# Varying a minibinder against NODE_43

The target was a Xanthomonadaceae protein, or possibly one domain of it, listed as NODE_43, whole genome shotgun sequence.

Target sequence: MSKHNEALDPEFIQKQKQRLEELQAELQSSLDFRLEDEMEMQDTRTNQSHTSGSDAQNSAQQDNNRAVRAHDRMRLQAVRRALEKIEEGTYGQSEQSGDPIPRARLEAAPSALYTVAEEEVREREQDV

Starting binder sequence: MSGLSPQQRQAIIKALFELKINMVETRFALEAAEDNGDWEYVAELARDATEQFVQDLRRVLRQ

Modelled complex:
Amino acid sequence: MSKHNEALDPEFIQKQKQRLEELQAELQSSLDFRLEDEMEMQDTRTNQSHTSGSDAQNSAQQDNNRAVRAHDRMRLQAVRRALEKIEEGTYGQSEQSGDPIPRARLEAAPSALYTVAEEEVREREQDV
Amino acid sequence: MSGLSPQQRQAIIKALFELKINMVETRFALEAAEDNGDWEYVAELARDATEQFVQDLRRVLRQ
């Protein structure tokens, strides 16, 4: 018998919206800073006379920066999608199955788009 | 006597952004633990966030 089961009431949704907006702002600031850093590294690559070791270091560093930016963009995309779902009235439904995402998961990870079980399967199929 | 290079300064700021984001997410998990009781997850997130920050700083300052 469920006595305190939480439908996602309007107060919870508003709280989550504020959290998502906070995350959105932080992720955007991080991405803006990383773009400035990459521009400086491009300046370094267009300057004269780097040794072969410098070229290898610059290539490895650029691969790392690209991976970090992709991760930050994925995090930001999830936050933005969660905000869209709040506007649509579907926040808290899995993108994959439509199954409800437990309130506790949404409280811990406001941008969650999948259930924990779905996320574990997705991680095993992608990279570990 | 020399100060931080521009690359070191920027890497530190990157590490601070990551710490701030990770601690915001840790705070969300803390608030969820009031309902789900998963205090070990909160402790794990906080430890990982601070360890990552310290490791990032050590790497930067060795350069």

All structures and outcomes here come from computational predictions assessed at the interface, and none was measured.

Step 1. The binder change F28->W was predicted to destabilize the complex. F28, on the binder's first helix, rested against target R19, L23 and P110, and tryptophan kept those partners. The contacts did not explain the loss, though the larger ring may have fitted less comfortably. The starting design remained the running best.

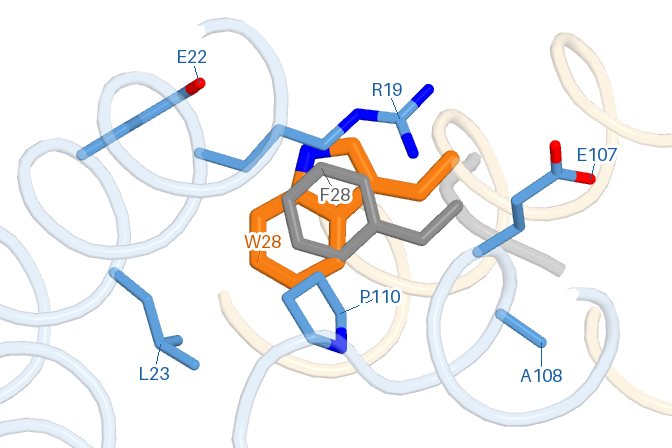
F28->W beside target R19, L23 and P110, with the old side chain in gray, the new one in orange and target residues in blue. Only one of the repeated predictions is pictured each time, with dashes for its possible hydrogen bonds; some don't hold up in repeat predictions, and the text doesn't count them.

Step 2. K14->E + I21->V + F28->Y + A32->L brought a large predicted loss. The variant could not be placed reliably on the target, so its contacts were unknown. Previously, binder K14 had formed a salt bridge with target D37, I21 had lain against target E26 and L27, and A32 against target E107 and A108. Charge repulsion at position 14 or crowding at 28 and 32 were plausible causes, but no change was isolated.

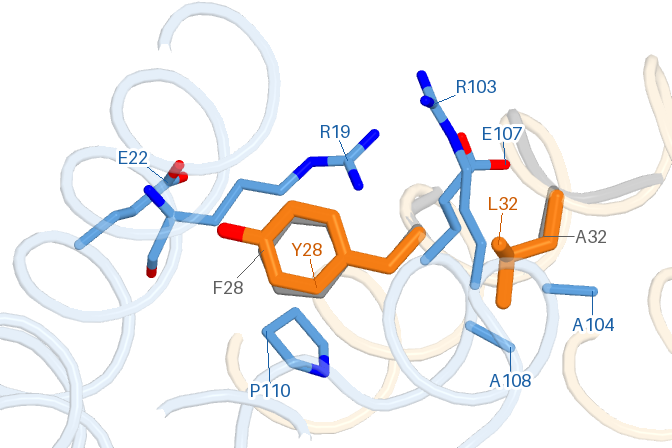
F28->Y and A32->L, overlaid on the earlier pose, near target R19, E107, A108 and P110.

Step 3. A11->D was predicted to boost binding, and the variant became the running best. This first-helix alanine had made no consistent contact, while aspartate just reached target Q61. Binder K14 also ceased to sit close to the like-charged target R34. An acid one turn from that lysine may have repositioned it, easing the repulsion.

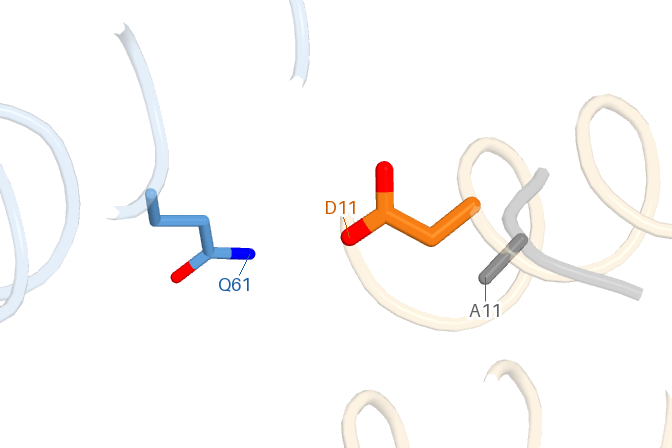
A11->D and target Q61.

Step 4. F17->Y + F28->L was predicted to be strongly deleterious, and no dependable bound arrangement emerged. Binder F17 had covered target S29, S30 and F33, while F28 occupied the patch around target L23, three turns along the binder helix. Adding a hydroxyl to one ring while removing the other may have disturbed both sites, although either change could have been responsible.

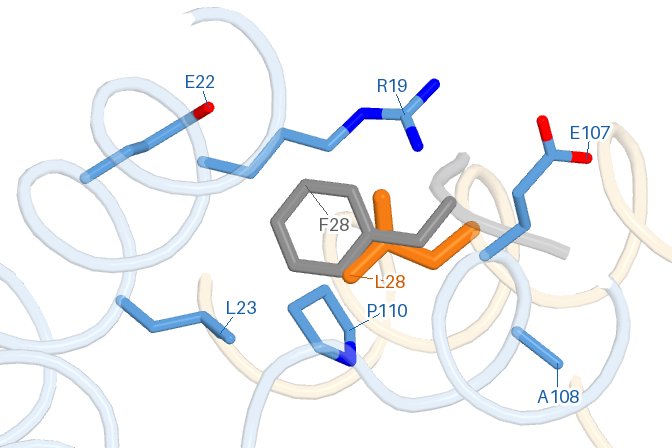
F28->L among target R19, L23 and P110.

Step 5. I21->D + R27->L + F28->L + D35->Y was predicted to diminish binding sharply, leaving the binder's placement uncertain. The changes removed the arginine that had paired with target E22, shrank the side chain at 28 and put an acid where I21 had met target E26 and L27. A negative charge between a glutamate and a leucine was probably costly. Any relief from removing binder D35, near the acidic target E107, did not compensate.

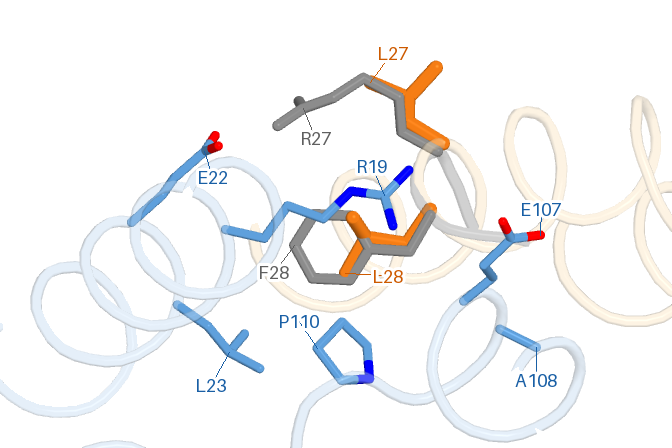
F28->L and R27->L, overlaid on the earlier pose, with target R19, E22, L23 and P110.

Step 6. V24->T + Y41->L gave a predicted gain, and both changes were carried forward. In the running best, V24 had touched target E22. Threonine kept that contact, reached target L23 and hydrogen-bonded to target E26, although binder K20 lost its salt bridge to that glutamate. Threonine has nearly valine's shape but carries a hydroxyl, which likely suited this partly acidic surface. Position 41, on the second helix, had no lasting target contact before or after, but an indirect contribution could not be excluded.

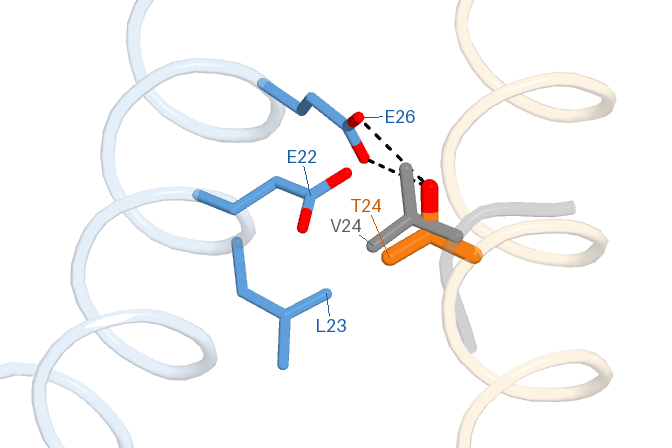
V24->T beside target E22, L23 and E26.

Step 7. Q7->L + K14->D was predicted to destabilize the complex greatly. Leucine settled against target M41 and Q61, which glutamine had only grazed. Binder K14 had reached target F33, R34, D37 and N65, whereas the short aspartate kept only R34, and binder Q10 also lost contact with F33. A new salt bridge to R34 replaced the one to D37, but apparently could not make up for the packing of a long side chain.

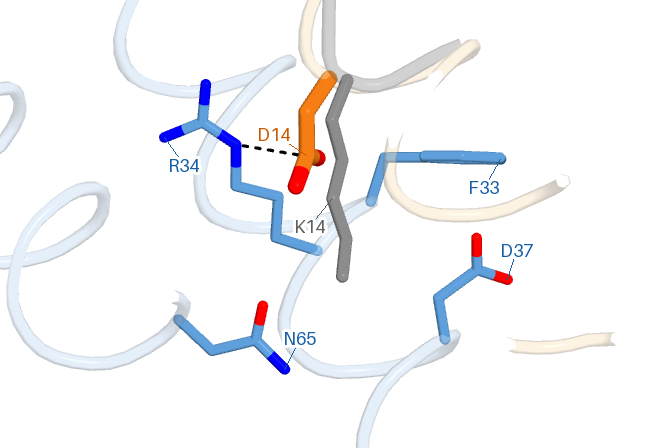
K14->D with target F33, R34, D37 and N65.

Step 8. I13->F + E25->A + F28->Y + D35->T produced a large predicted loss. Binder F13 still met target F33, and Y28 added hydrogen bonds to target E22 and the backbone of target R19. However, alanine gave up the salt bridge from binder E25 to target R75 and its packing against target L23, while T35 made no regular contact. Binder T24 also lost L23. A loosened middle of the interface may have outweighed the new hydrogen bonds.

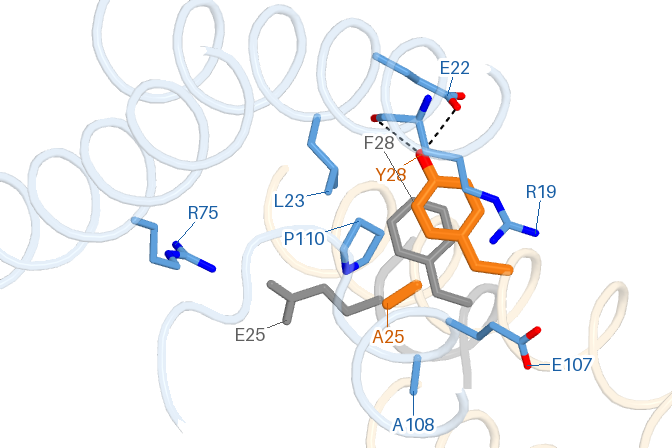
F28->Y and E25->A near target R19, E22, L23 and R75.

Step 9. E18->Y + T24->R was predicted to be highly deleterious, with no trustworthy placement of the binder. Binder E18 had formed salt bridges with target R34 and R75, which tyrosine could not replace, though it removed a like charge near target D72. Arginine at 24 offered a charge complementary to target E22 and E26, but may have been too long for the space threonine filled.

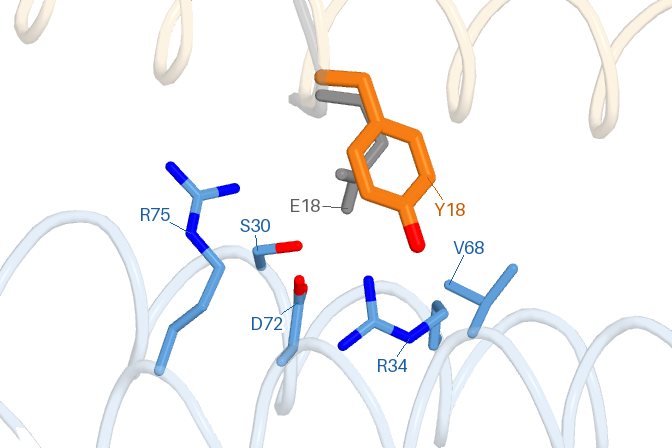
E18->Y among target R34, V68, D72 and R75.

Step 10. Q10->Y + I21->V was predicted to be neutral, so the running best stood. Tyrosine kept target F33 but traded glutamine's hydrogen bond to target D37 for packing against target R34 and L35. Valine kept target L27 and touched target R75 in place of E26. The binder shifted as a whole, forming hydrogen bonds from its Q7 to target N65 and its K14 to target S30, which may have balanced what was lost.

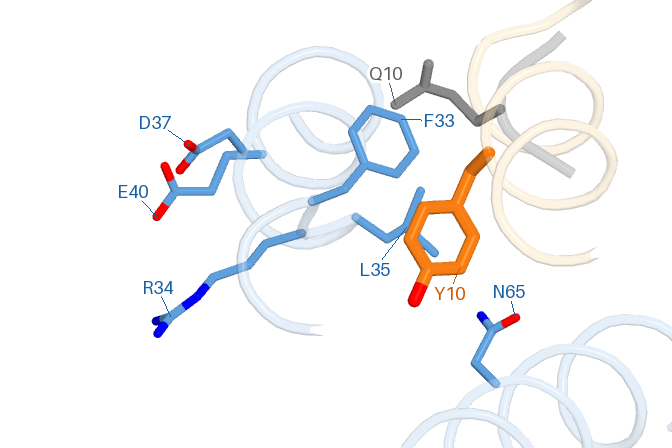
Q10->Y beside target F33, R34, L35 and D37.

Step 11. K20->R left predicted binding essentially unchanged and was not kept. Both side chains lay against target E26, and arginine added a salt bridge to it, while binder Q10 lost its packing against target D37. Exposed charge pairs compete with water, which may be why the added bridge brought no clear benefit.

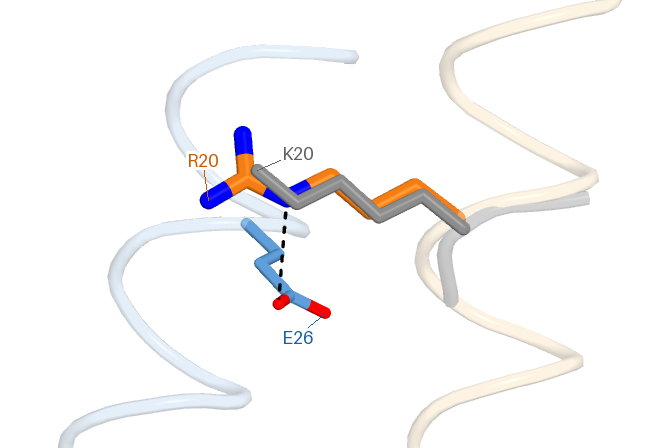
K20->R and target E26.

Step 12. Q7->F + F17->Q + I21->M + F28->N was predicted to diminish binding severely. The modelled complex was too uncertain to show new contacts. Polar amides had replaced the rings facing target F33 and L23, and a flexible methionine had replaced the branched side chain against target L27. Lost hydrophobic packing was a reasonable explanation, though it could not be assigned to one position.

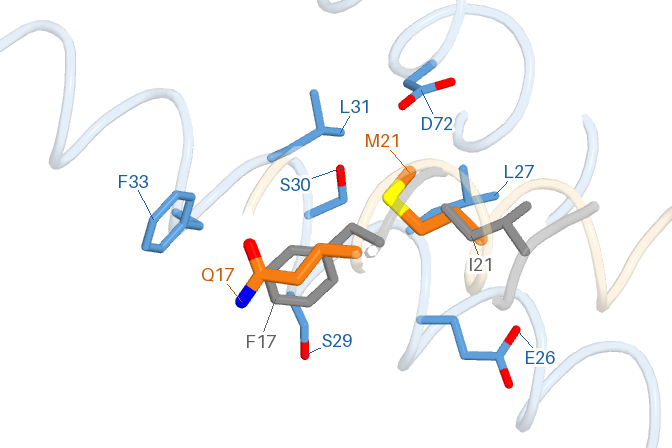
I21->M and F17->Q, overlaid on the earlier pose, with target E26, L27, S30 and F33.

Step 13. A32->Y caused a large predicted loss on its own. Alanine, late in the first helix, had sat against target E107 and A108. Tyrosine kept E107 but met target A104 instead of A108, and the distant binder E18 lost its contacts with target R34 and V68. The bulky ring probably acted as a wedge where the two proteins otherwise approached closely.

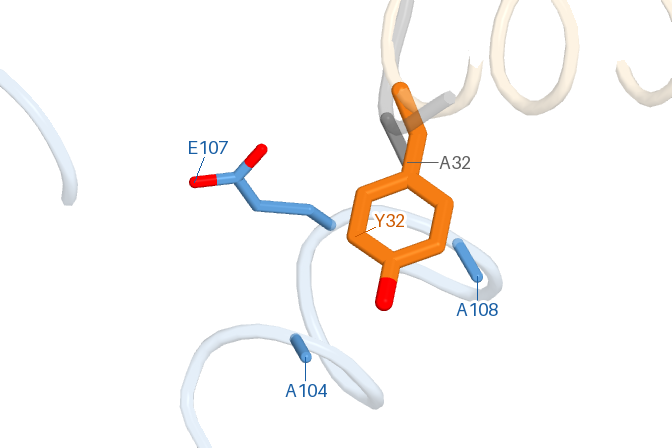
A32->Y next to target A104, E107 and A108.

Step 14. A29->S was predicted to be deleterious. Alanine and serine both only brushed target A108, so the contacts offered no explanation. Serine favors helices less than alanine does, which may have mattered within the binding helix.

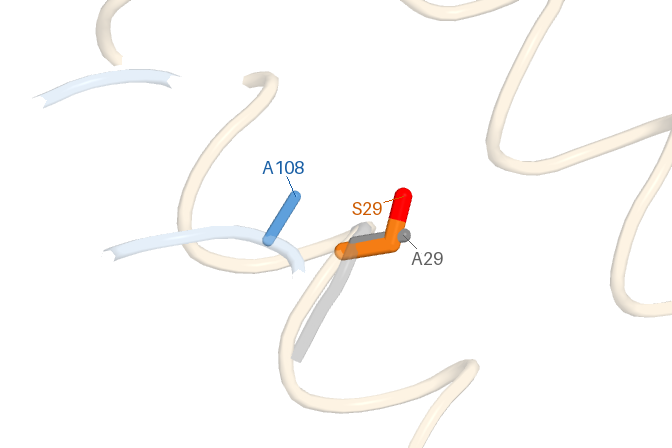
A29->S and target A108.

Step 15. F17->H was predicted to be neutral, and the running best kept phenylalanine. Histidine lay against the same target residues, S29, S30 and F33. With serines beside its aromatic ring, this target patch seemed able to accept a more polar partner.

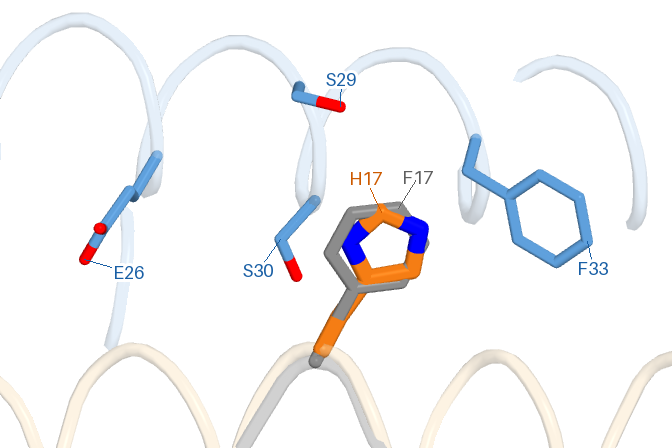
F17->H beside target S29, S30 and F33.

Step 16. I13->V + A29->L was predicted to destabilize the complex. Valine still touched target F33, and leucine made fuller contact with target A108 than alanine had. The shorter valine may have covered F33 less well, or leucine may have crowded a narrow gap. The latter would agree with step 13, but the changes were not tested separately.

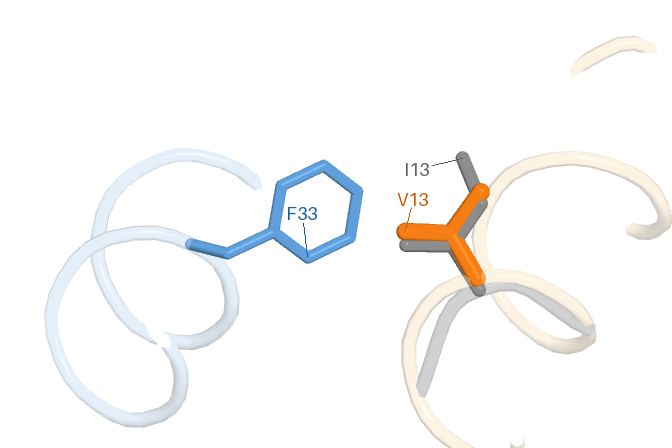
I13->V and target F33.

Step 17. S5->T + Q10->K + K14->M + F17->K was predicted to stabilize the complex, and all four changes entered the running best. Binder K10 kept target F33 and exchanged the hydrogen bond to target D37 for a salt bridge with target E40. Binder M14 gave up lysine's salt bridge but still lay along target F33, R34 and D37, with a backbone hydrogen bond to R34. Binder K17 hydrogen-bonded to target S29 while retaining target S30 and F33, and T5, in a loop, made no persistent contact. Long side chains may have preserved packing while placing positive charge more favorably, but the gain belonged to the set.

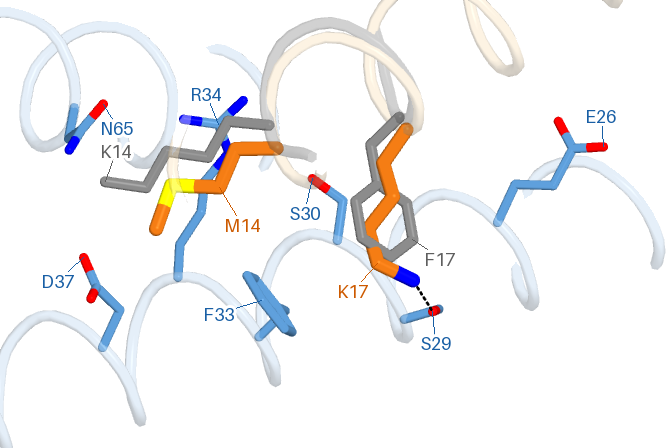
K14->M and F17->K with target S29, S30, F33, R34 and D37.

Step 18. Q7->R + K10->R + K17->F + N36->T made no appreciable predicted difference and was not retained. Binder R7 kept target M41 and reached target Q62 but lost a hydrogen bond to target D37, while R10 paired with D37 instead of target E40. Binder F17 replaced the hydrogen bond to target S29 with packing. Binder T36 leaned on target A104 as A32 lost target A108. These exchanges may have cancelled out, or each may have been small.

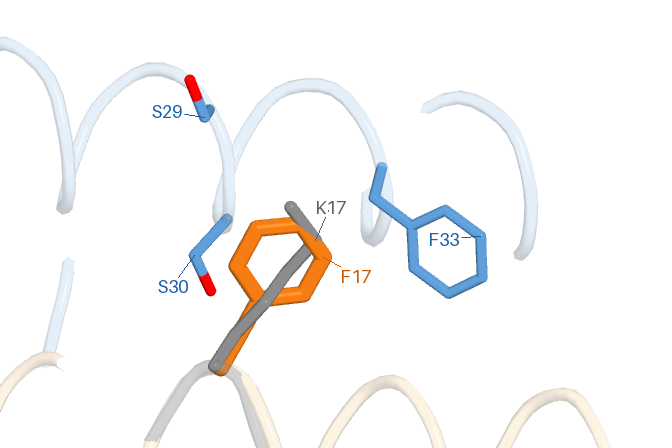
K17->F beside target S29, S30 and F33.

The best design overall came from step 17, a large predicted gain over the start. It carried S5->T + Q10->K + A11->D + K14->M + F17->K + V24->T + Y41->L.

Final binder sequence: MSGLTPQQRKDIIMALKELKINMTETRFALEAAEDNGDWELVAELARDATEQFVQDLRRVLRQ

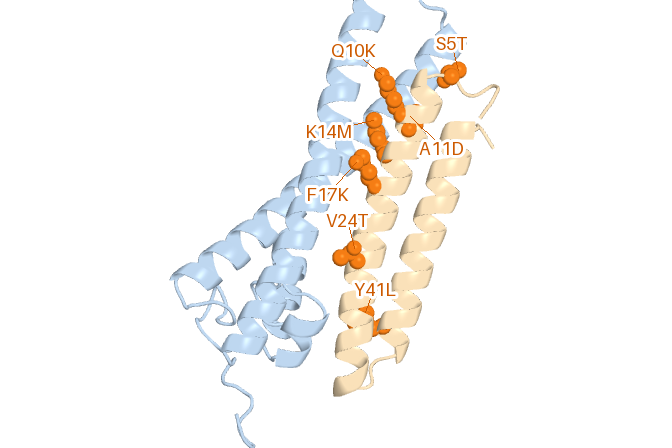
The whole final complex, with the target in pale blue, the binder in pale orange and side chains that differ from the start as orange spheres.

Against this target, the predictions favored an interface carried by the binder's first helix. Binder positions 10, 13, 14 and 17 gathered around target F33, where side chains with substantial nonpolar surface did well. Positions 10 and 17 allowed variety, with phenylalanine, histidine or lysine serving at 17, while the better designs had a long lysine or methionine at 14. Farther along, they had a branched hydrophobic residue at 21 against target L27, threonine at 24 bonding to target E26, phenylalanine at 28 against target R19, L23 and P110, and alanines at 29 and 32 facing target A108.

Around this packing, the predictions favored aspartate at binder position 11. The best design also paired its K10, K20 and R27 with target E40, E26 and E22, respectively, and its E18, E25 and E31 with target arginines, although most of these pairs were never tested alone. The clearest things to avoid were bulk at 32, tryptophan at 28 and serine at 29, each a predicted loss by itself. On the weaker evidence of combined changes, the predictions also disfavored acids at 14 or 21, arginine at 24, leucine at 29, removal of E18 or E25, and every other replacement tried for F28.